# Refining a minibinder against an Alternaria AMP-dependent synthetase/ligase

The starting design is a helical minibinder of 76 residues, directed at an AMP-dependent synthetase/ligase domain-containing protein from Alternaria.

Target sequence, possibly a single domain: MGSIAENGVEHPSDQLIVHAIEEKARWIPSNMFMRYALEDWEQDGYKTITWKQYANAIDKMAFWFDEQLGKAVDRETVAYFGPNDPRYAILVPAIAKSRRKLLVPDGRVTNEGLAGLVALTNCKVWLYATDDPAGPLVKPESSLKLCAVPSLEWMLDNEGQERYPYKTTFEEAKWDEIVIIHTSGTTGKSSRTHSKATSSYFFRRS

Starting design: MSEKEEFKKLLKMAISQAKDPKIKKELEEILKEADKKELSELIEALSEIVSDAWKEKGDNSVPFLFYMVIYFRAKR

Predicted structure:
Amino acid sequence: MGSIAENGVEHPSDQLIVHAIEEKARWIPSNMFMRYALEDWEQDGYKTITWKQYANAIDKMAFWFDEQLGKAVDRETVAYFGPNDPRYAILVPAIAKSRRKLLVPDGRVTNEGLAGLVALTNCKVWLYATDDPAGPLVKPESSLKLCAVPSLEWMLDNEGQERYPYKTTFEEAKWDEIVIIHTSGTTGKSSRTHSKATSSYFFRRS
Amino acid sequence: MSEKEEFKKLLKMAISQAKDPKIKKELEEILKEADKKELSELIEALSEIVSDAWKEKGDNSVPFLFYMVIYFRAKR
Repeated sequence: MGSIAENGVEHPSDQLIVHAIEEKARWIPSNMFMRYALEDWEQDGYKTITWKQYANAIDKMAFWFDEQLGKAVDRETVAYFGPNDPRYAILVPAIAKSRRKLLVPDGRVTNEGLAGLVALTNCKVWLYATDDPAGPLVKPESSLKLCAVPSLEWMLDNEGQERYPYKTTFEEAKWDEIVIIHTSGTTGKSSRTHSKATSSYFFRRS
Repeated sequence: MSEKEEFKKLLKMAISQAKDPKIKKELEEILKEADKKELSELIEALSEIVSDAWKEKGDNSVPFLFYMVIYFRAKR
């Protein structure tokens, strides 16, 4: 029986989102999770990501986070800004498996707004895509570690991918924040929404 | 809250944050038809917006839409 959410916070589901994805990959591995347009889509059309490919991409990137950043210590915040492609869908559950939080800044944020957000979230690592024509938003003078994410094609080249050893239970992680989506208002003020390990969302102005 | 009501709530949040007029209009069209269509149809319509979105520049709603697609497809 669900209870009424206090102060507008939604109650968690009975399953972590990483486990829900694993269930789909187990039971309907060849079914489409998502498709995406190729850059030259009139020539090359769309590509399909199956549930098996998606779950494999997540685990491949969870191993990648450990290799690049070491094991997480205190649910550190890692920022990502990149092209509007399925890497956004992969990185969220991958960062959750690596026991971190993902900060997704607004691409229109000013340099001052970005610095404030980095400080507010105690973000230490900035992920960027080398194929992003805008390049990284972060200036080299910051103390942030800059790390280039792999291409989408690399993430999806994942047949035979080893399972990432994620041992966290629902009761342990149900309220963990996993993604912080930041937006800028027209006055330069910012707001953010949080996604939890159960995929519940809430909104908060910073 | 039913799943469809949850979808409509999150869709309204996405609309409020969308800055690209094309994306915003498409999301508003989904919301307008929500009571007439099954949730599976609404999720597919949303997924179509996301599948085309990488051609669009700088819209901060697109990451939120990715999360909606993950949530509703994994949950179902």

The binder's fourth helix lies along a largely hydrophobic surface. Its Pro63 rests on target Tyr88 and Val104, its Phe66 sits among target Met34, Tyr88, Ala89 and the Asn84–Pro86 loop, and its Tyr67 and Ile70 continue the nonpolar face. The third helix makes more polar contacts, with a salt bridge from Glu48 to target Arg35 and a hydrogen bond from Asp52 to target Tyr46. The loop joining these helices passes target Asn84 and Asp106.

All structures and binding effects described here come from prediction, and none has been measured. Each design is built on the current lead, initially the starting design, and compared with it.

## Design 1: V62T+F66M

The predicted effect of V62T+F66M is negative. Binder Thr62 only grazes target Asn84, where valine packed. Binder Met66 keeps target Tyr88 and Ala89 but loses Met34 and the Asn84–Pro86 loop, suggesting that a flexible chain fills this site less well than a ring. Either substitution could contribute, and neither is kept.

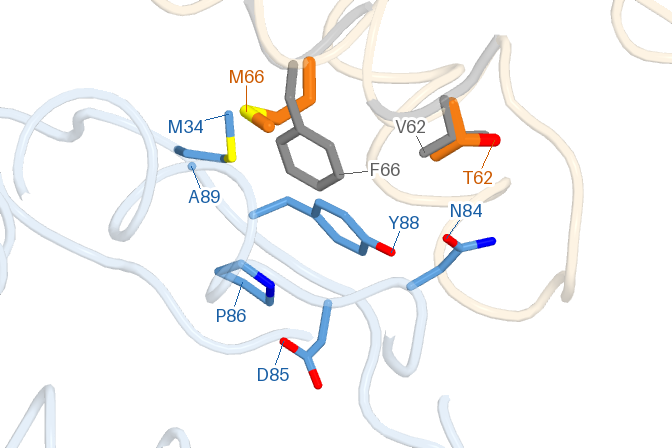
V62T+F66M near target Met34, Asn84, Tyr88 and Ala89, with old side chains in gray, new ones in orange and target residues in blue. Only one of the repeated predictions is pictured each time, with dashes for its possible hydrogen bonds; the text counts only contacts that most of the models share.

## Design 2: F64N+R73V

Predicted affinity falls sharply with F64N+R73V, and the pair is dropped. In the lead, binder Phe64 covers target Ile181, while binder Arg73 lies against target Phe33 and Trp51 and hydrogen-bonds to the Phe33 backbone. The variant cannot be placed reliably, perhaps because shorter side chains weaken both ends of the helix at once.

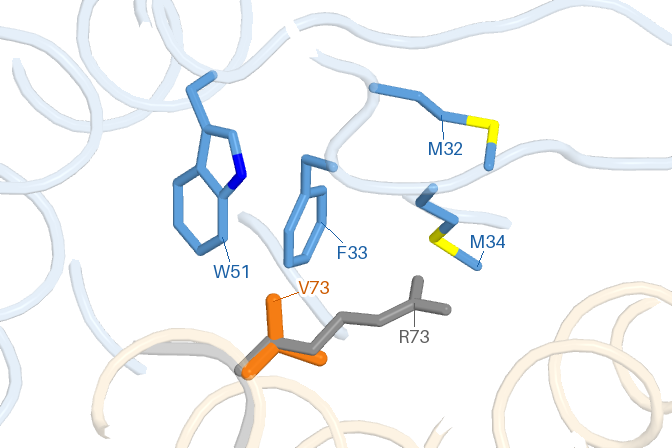
R73V beside target Met32, Phe33, Met34 and Trp51.

## Design 3: S51V+R73V

S51V+R73V is computed to be unfavorable. Binder Val51 packs against target Arg35 and Tyr46, but serine's backbone hydrogen bond to target Ala37 is gone. Binder Val73 touches target Trp51 and seems too short to reach Phe33. A new salt bridge from binder Lys19 to target Asp106 does not compensate, so the lead stands.

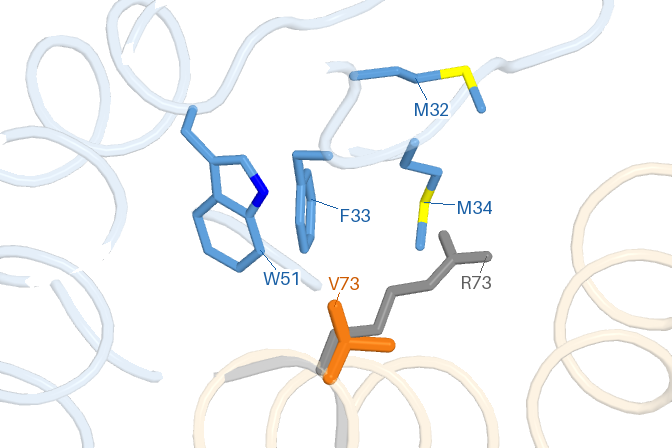
R73V with target Phe33 and Trp51 and their neighbors Met32 and Met34.

## Design 4: V50A+F66N

With V50A+F66N, predicted affinity falls. Binder position 50 gives up only a faint contact with target Met34. Binder Asn66 merely brushes target Met34 and Ala89, so the vacated aromatic site is the likelier cause, although it is not tested alone. Both substitutions are discarded.

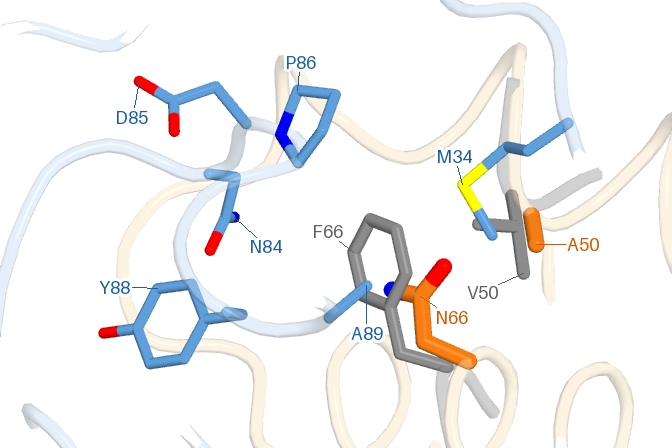
V50A+F66N near target Met34, Asn84, Pro86, Tyr88 and Ala89.

## Design 5: Q17M

Q17M has a positive predicted effect and gives a new lead. Binder Gln17, in the first helix, packed against target Thr183, whereas methionine only skims His182 and Thr183. Binder Trp54 also loses its packing on target Asn84. These contacts do not explain the gain.

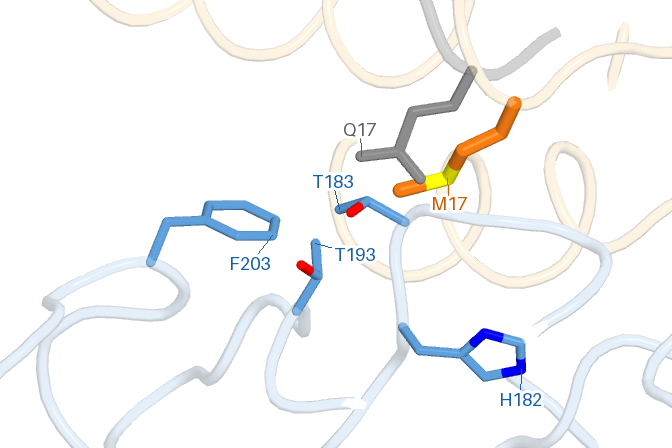
Q17M near target His182, Thr183, Thr193 and Phe203.

## Design 6: V62S

V62S is computed to be unfavorable and is set aside. At the start of the fourth helix, binder Ser62 trades valine's packing on target Asn84 for a hydrogen bond. The binder shifts, moving its Trp54 off target Ala37 and Glu39 and its Lys19 close to the like-charged target Arg108. Nonpolar bulk seems more useful here than a hydroxyl, which may also have hurt in Design 1.

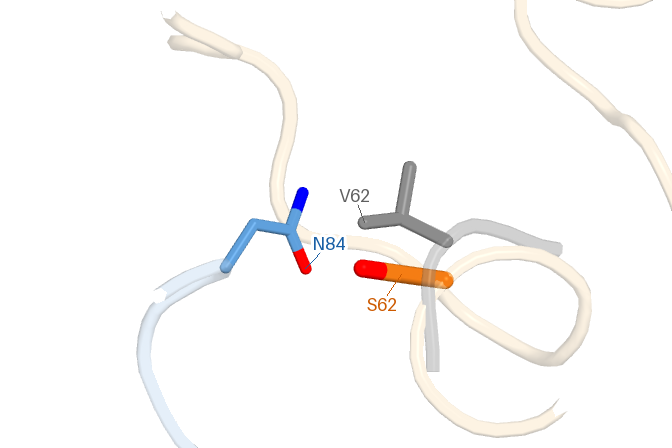
V62S next to target Asn84.

## Design 7: F64V+M68R

The predicted effect of F64V+M68R is strongly negative, leaving the lead unchanged. Binder Phe64 had covered target Ile181 and Phe203, while binder Met68 had no stable partner. No dependable binding arrangement emerges. As in Design 2, a small residue at position 64 may leave hydrophobic surface uncovered, though the added charge could also matter.

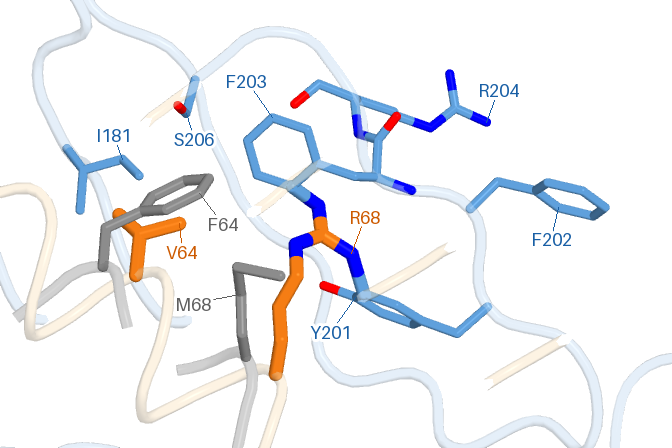
F64V+M68R near target Ile181, Tyr201, Phe202, Phe203 and Arg204.

## Design 8: W54G+R73M

Predicted affinity rises with W54G+R73M. Binder position 54 gives up tryptophan's packing on target Ala37 and Glu39, and glycine just touches target Asn84. Nearby, binder Lys57 now lies against target Phe81 and forms a salt bridge with Asp132, possibly because the loop has more freedom.

Binder Met73 loses arginine's hydrogen bond but packs on both target Phe33 and Trp51, aromatic partners well suited to a long nonpolar chain. The credit cannot be divided, and both substitutions enter the lead.

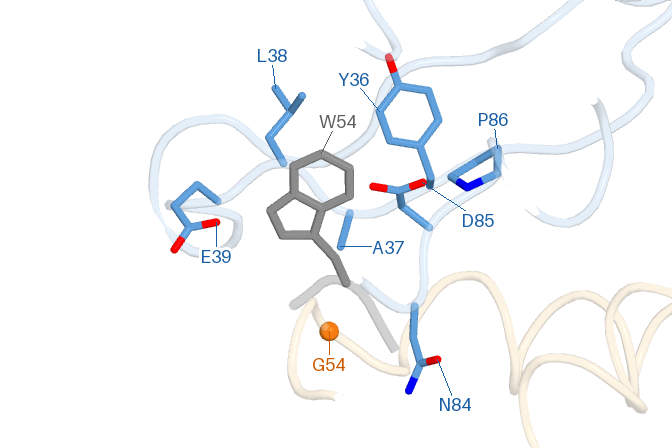
W54G near target Ala37, Glu39, Asn84 and Asp85.

## Design 9: E6M+P63D

E6M+P63D is computed to be highly unfavorable and is not retained. In the lead, binder Glu6 contacts target Phe203, and binder Pro63 sits on target Tyr88 and Val104. The variant has no trustworthy placement. Burying aspartate's charge against nonpolar groups is a plausible cause, but E6M may contribute.

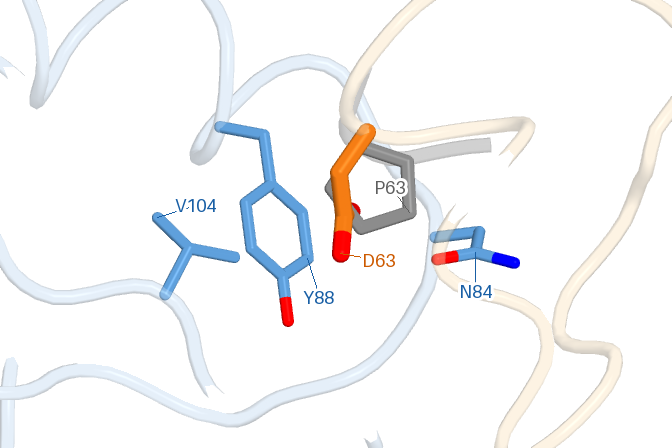
P63D beside target Asn84, Tyr88 and Val104.

## Design 10: D59G+F66Q

For D59G+F66Q, the predicted effect is negative. Binder position 59 swaps faint contacts with target Asp106 and Arg108 for a faint one with Asn84. Binder Gln66 hydrogen-bonds to the backbone of target Asp85 and Ala89, but the ring's broad packing disappears. The binder shifts, and its Lys57 leaves target Phe81 and Asp132. Polar bonds seem a poor replacement for the ring, and the lead holds.

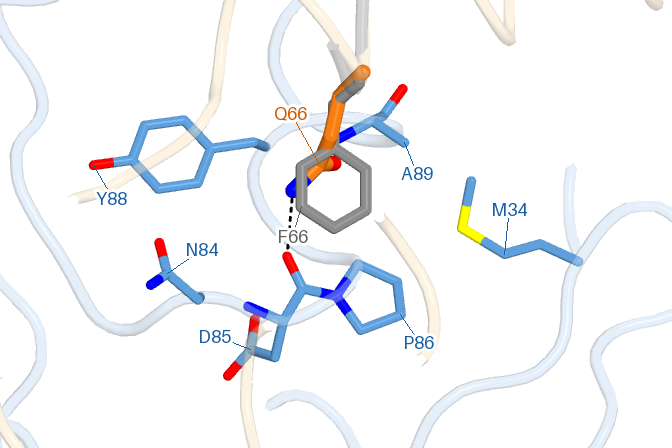
F66Q among target Met34, Asp85, Pro86, Tyr88 and Ala89.

## Design 11: N60D+F64L

N60D+F64L leaves predicted affinity about the same and is not adopted. Binder Asn60 hydrogen-bonded with target Val104, Asp106 and His182, whereas aspartate loses those bonds and puts a negative charge near Asp106. Binder Lys57 loses its salt bridge too. Binder Leu64, however, covers target Ile181 and Phe203, and binder Lys55 gains a hydrogen bond to target Tyr46, so gains and losses may cancel.

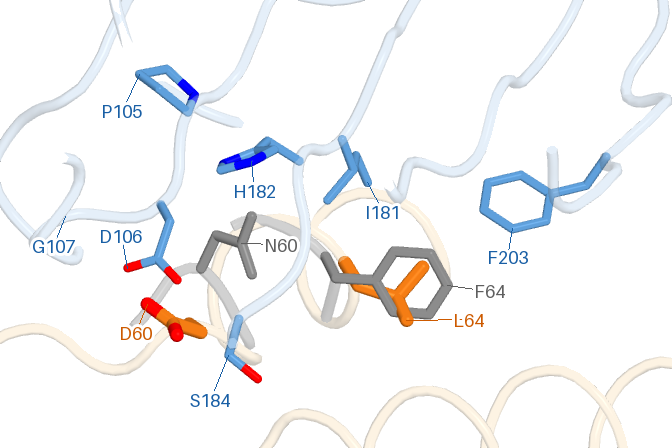
N60D+F64L near target Asp106, Ile181, His182 and Phe203.

## Design 12: E48N+N60F

Predicted affinity falls for E48N+N60F, so neither substitution carries forward. Binder Asn48 cannot maintain the salt bridge to target Arg35. Binder Phe60 rests on target Asp106 without asparagine's hydrogen bonds, and the binder shifts. Since Design 11 also lost those bonds, the missing salt bridge or the ring's bulk may matter more.

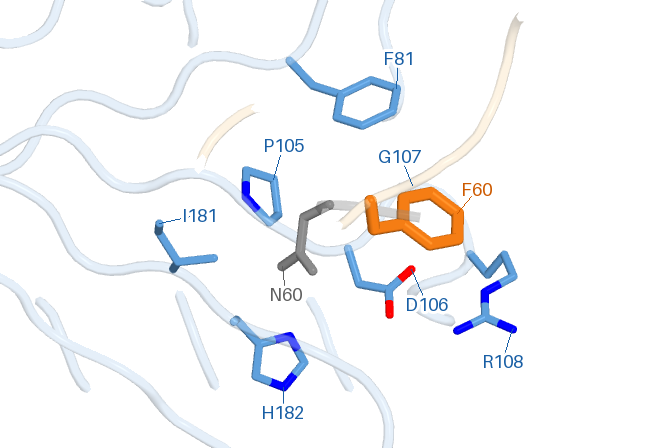
N60F near target Asp106, Gly107, Ile181 and His182.

## Design 13: E56Q+Y71L

The predicted effect of E56Q+Y71L is roughly neutral, and the lead stays. Binder position 56 loses its backbone hydrogen bond to target Asn84, while binder Gly54 gains one to target Glu39. Binder Leu71 packs on target Tyr201, where tyrosine only grazed target Ile17 and Phe203. Binder Lys57 again loses its packing, which suggests that it is replaceable.

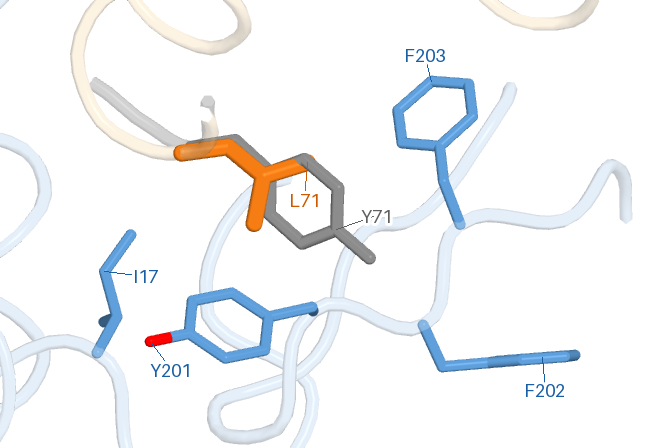
Y71L near target Ile17, Tyr201, Phe202 and Phe203.

## Design 14: G54P+I70M

G54P+I70M is computed to be favorable and becomes the current lead. Binder Pro54 and Lys55 both gain backbone hydrogen bonds to target Asn84, so proline may hold the loop in a suitable shape. Binder Ile70 contacted target Ile17 and Ala89. The longer methionine keeps Ile17 and reaches target Ile21, Tyr54 and Val92, apparently filling that hydrophobic site more fully. Either change could supply the gain.

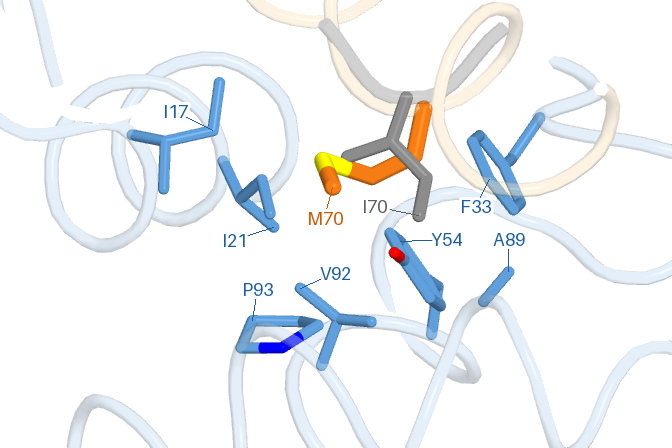
I70M among target Ile17, Ile21, Tyr54, Ala89 and Val92.

## Design 15: M73L

Predicted affinity hardly moves with M73L. Binder Leu73 packs against target Phe33 and Trp51 just as methionine does, suggesting that either has enough nonpolar reach. The lead keeps methionine.

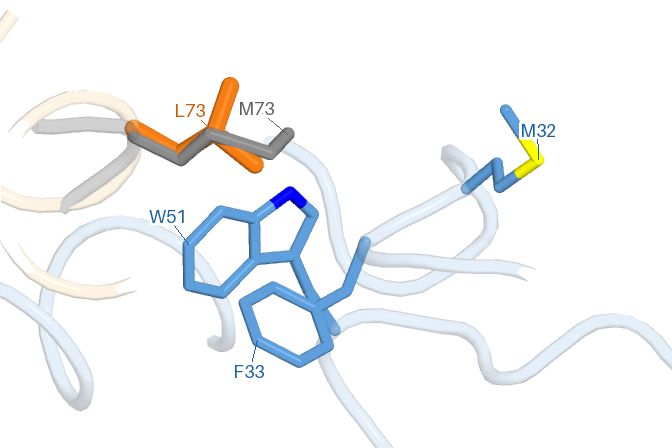
M73L beside target Met32, Phe33 and Trp51.

## Design 16: A74P

A74P is computed to be about neutral and is not kept. Binder Pro74 sits more firmly than alanine on target Ala20 and Trp51, but binder Tyr67, Val69 and Met70 lose target Val92, Met34 and Tyr54, respectively, as other contacts form. Proline usually disrupts helices, and its position near the chain's end may limit the cost.

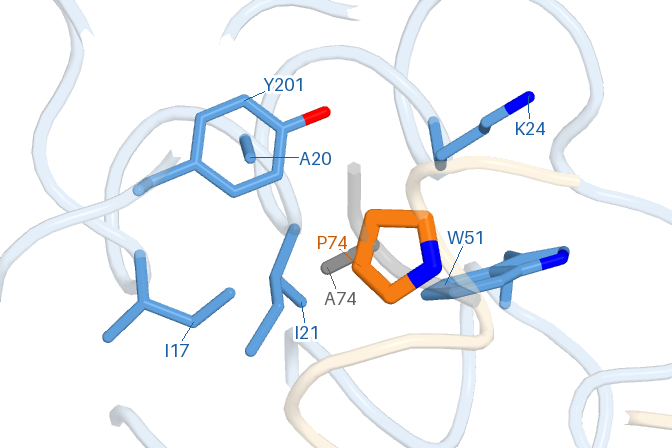
A74P near target Ala20, Ile21, Lys24 and Trp51.

## Design 17: D52E+F66Y

D52E+F66Y brings no clear change in predicted affinity, so the lead remains. Binder Glu52 preserves the hydrogen bond and packing with target Tyr46, and binder Tyr66 keeps all of phenylalanine's partners. Unlike the other replacements at position 66, tyrosine retains the ring, supporting the idea that aromatic shape matters.

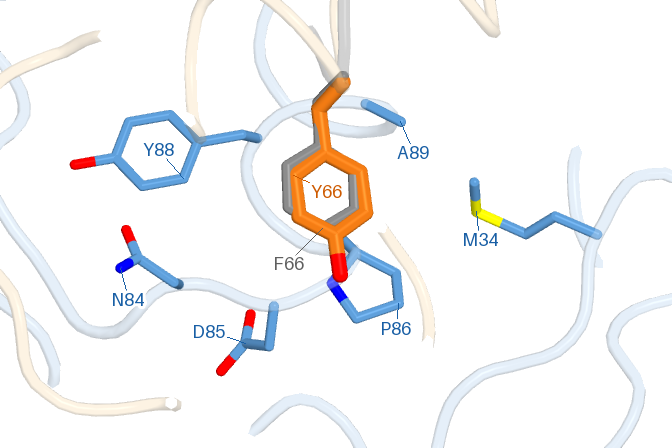
F66Y among target Met34, Asn84, Pro86, Tyr88 and Ala89.

## Design 18: N60S+K75E

With N60S+K75E, the predicted effect is close to neutral, and the pair is left out. Binder Ser60 keeps the hydrogen bonds to target Asp106 and His182 but no longer packs on Ile181. Binder Glu75 touches target Phe202, where lysine had no lasting contact. A small polar residue seems sufficient at position 60.

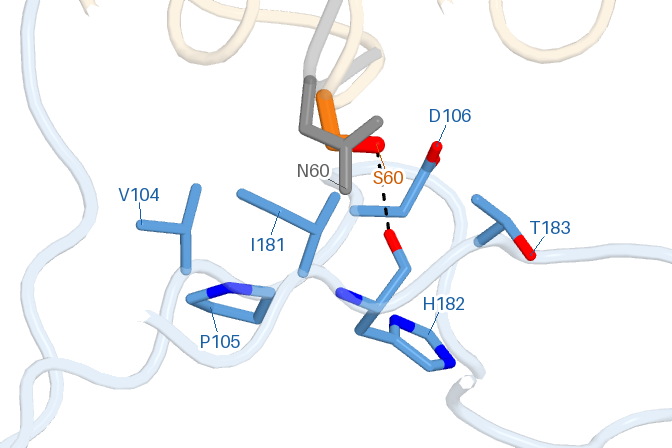
N60S near target Val104, Asp106, Ile181 and His182.

## The final lead

Design 14 is the best overall, carrying Q17M+W54P+I70M+R73M relative to the start. Its predicted affinity is far higher than the starting design's, and its interface is modelled with confidence.

Final sequence: MSEKEEFKKLLKMAISMAKDPKIKKELEEILKEADKKELSELIEALSEIVSDAPKEKGDNSVPFLFYMVMYFMAKR

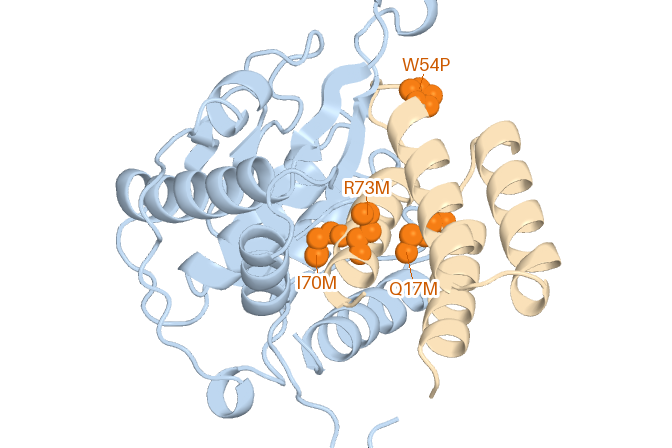
The final complex, with the target in pale blue, the binder in pale orange and side chains that differ from the start as orange spheres.

## What this target wants from a binder

The predictions favor a nonpolar face along the binder's fourth helix, although much of the evidence comes from paired substitutions. Binder position 66 suits phenylalanine or tyrosine between target Met34 and Tyr88. Position 64 suits phenylalanine or leucine over target Ile181. Binder Val62 against target Asn84 and binder Pro63 against target Tyr88 and Val104 are worth preserving. Farther along, the predictions favor methionine at binder position 70, reaching target Ile21 and Val92, and methionine or leucine at 73, against target Phe33 and Trp51.

Beside that face, the favored binder keeps Glu48 paired with target Arg35, Ser51 backbone-bonded to target Ala37, and an acidic residue at 52 facing target Tyr46. Its loop presents backbone groups to target Asn84, with proline at 54, and has asparagine or serine at 60 beside target Asp106. Methionine is preferred to glutamine at binder position 17, for reasons that remain unclear.

The predictions argue against a polar residue at binder position 62, a charge at 63, short side chains at 64 or 73, and loss of the ring at 66. On this helix, a new hydrogen bond does not appear to repay lost hydrophobic packing.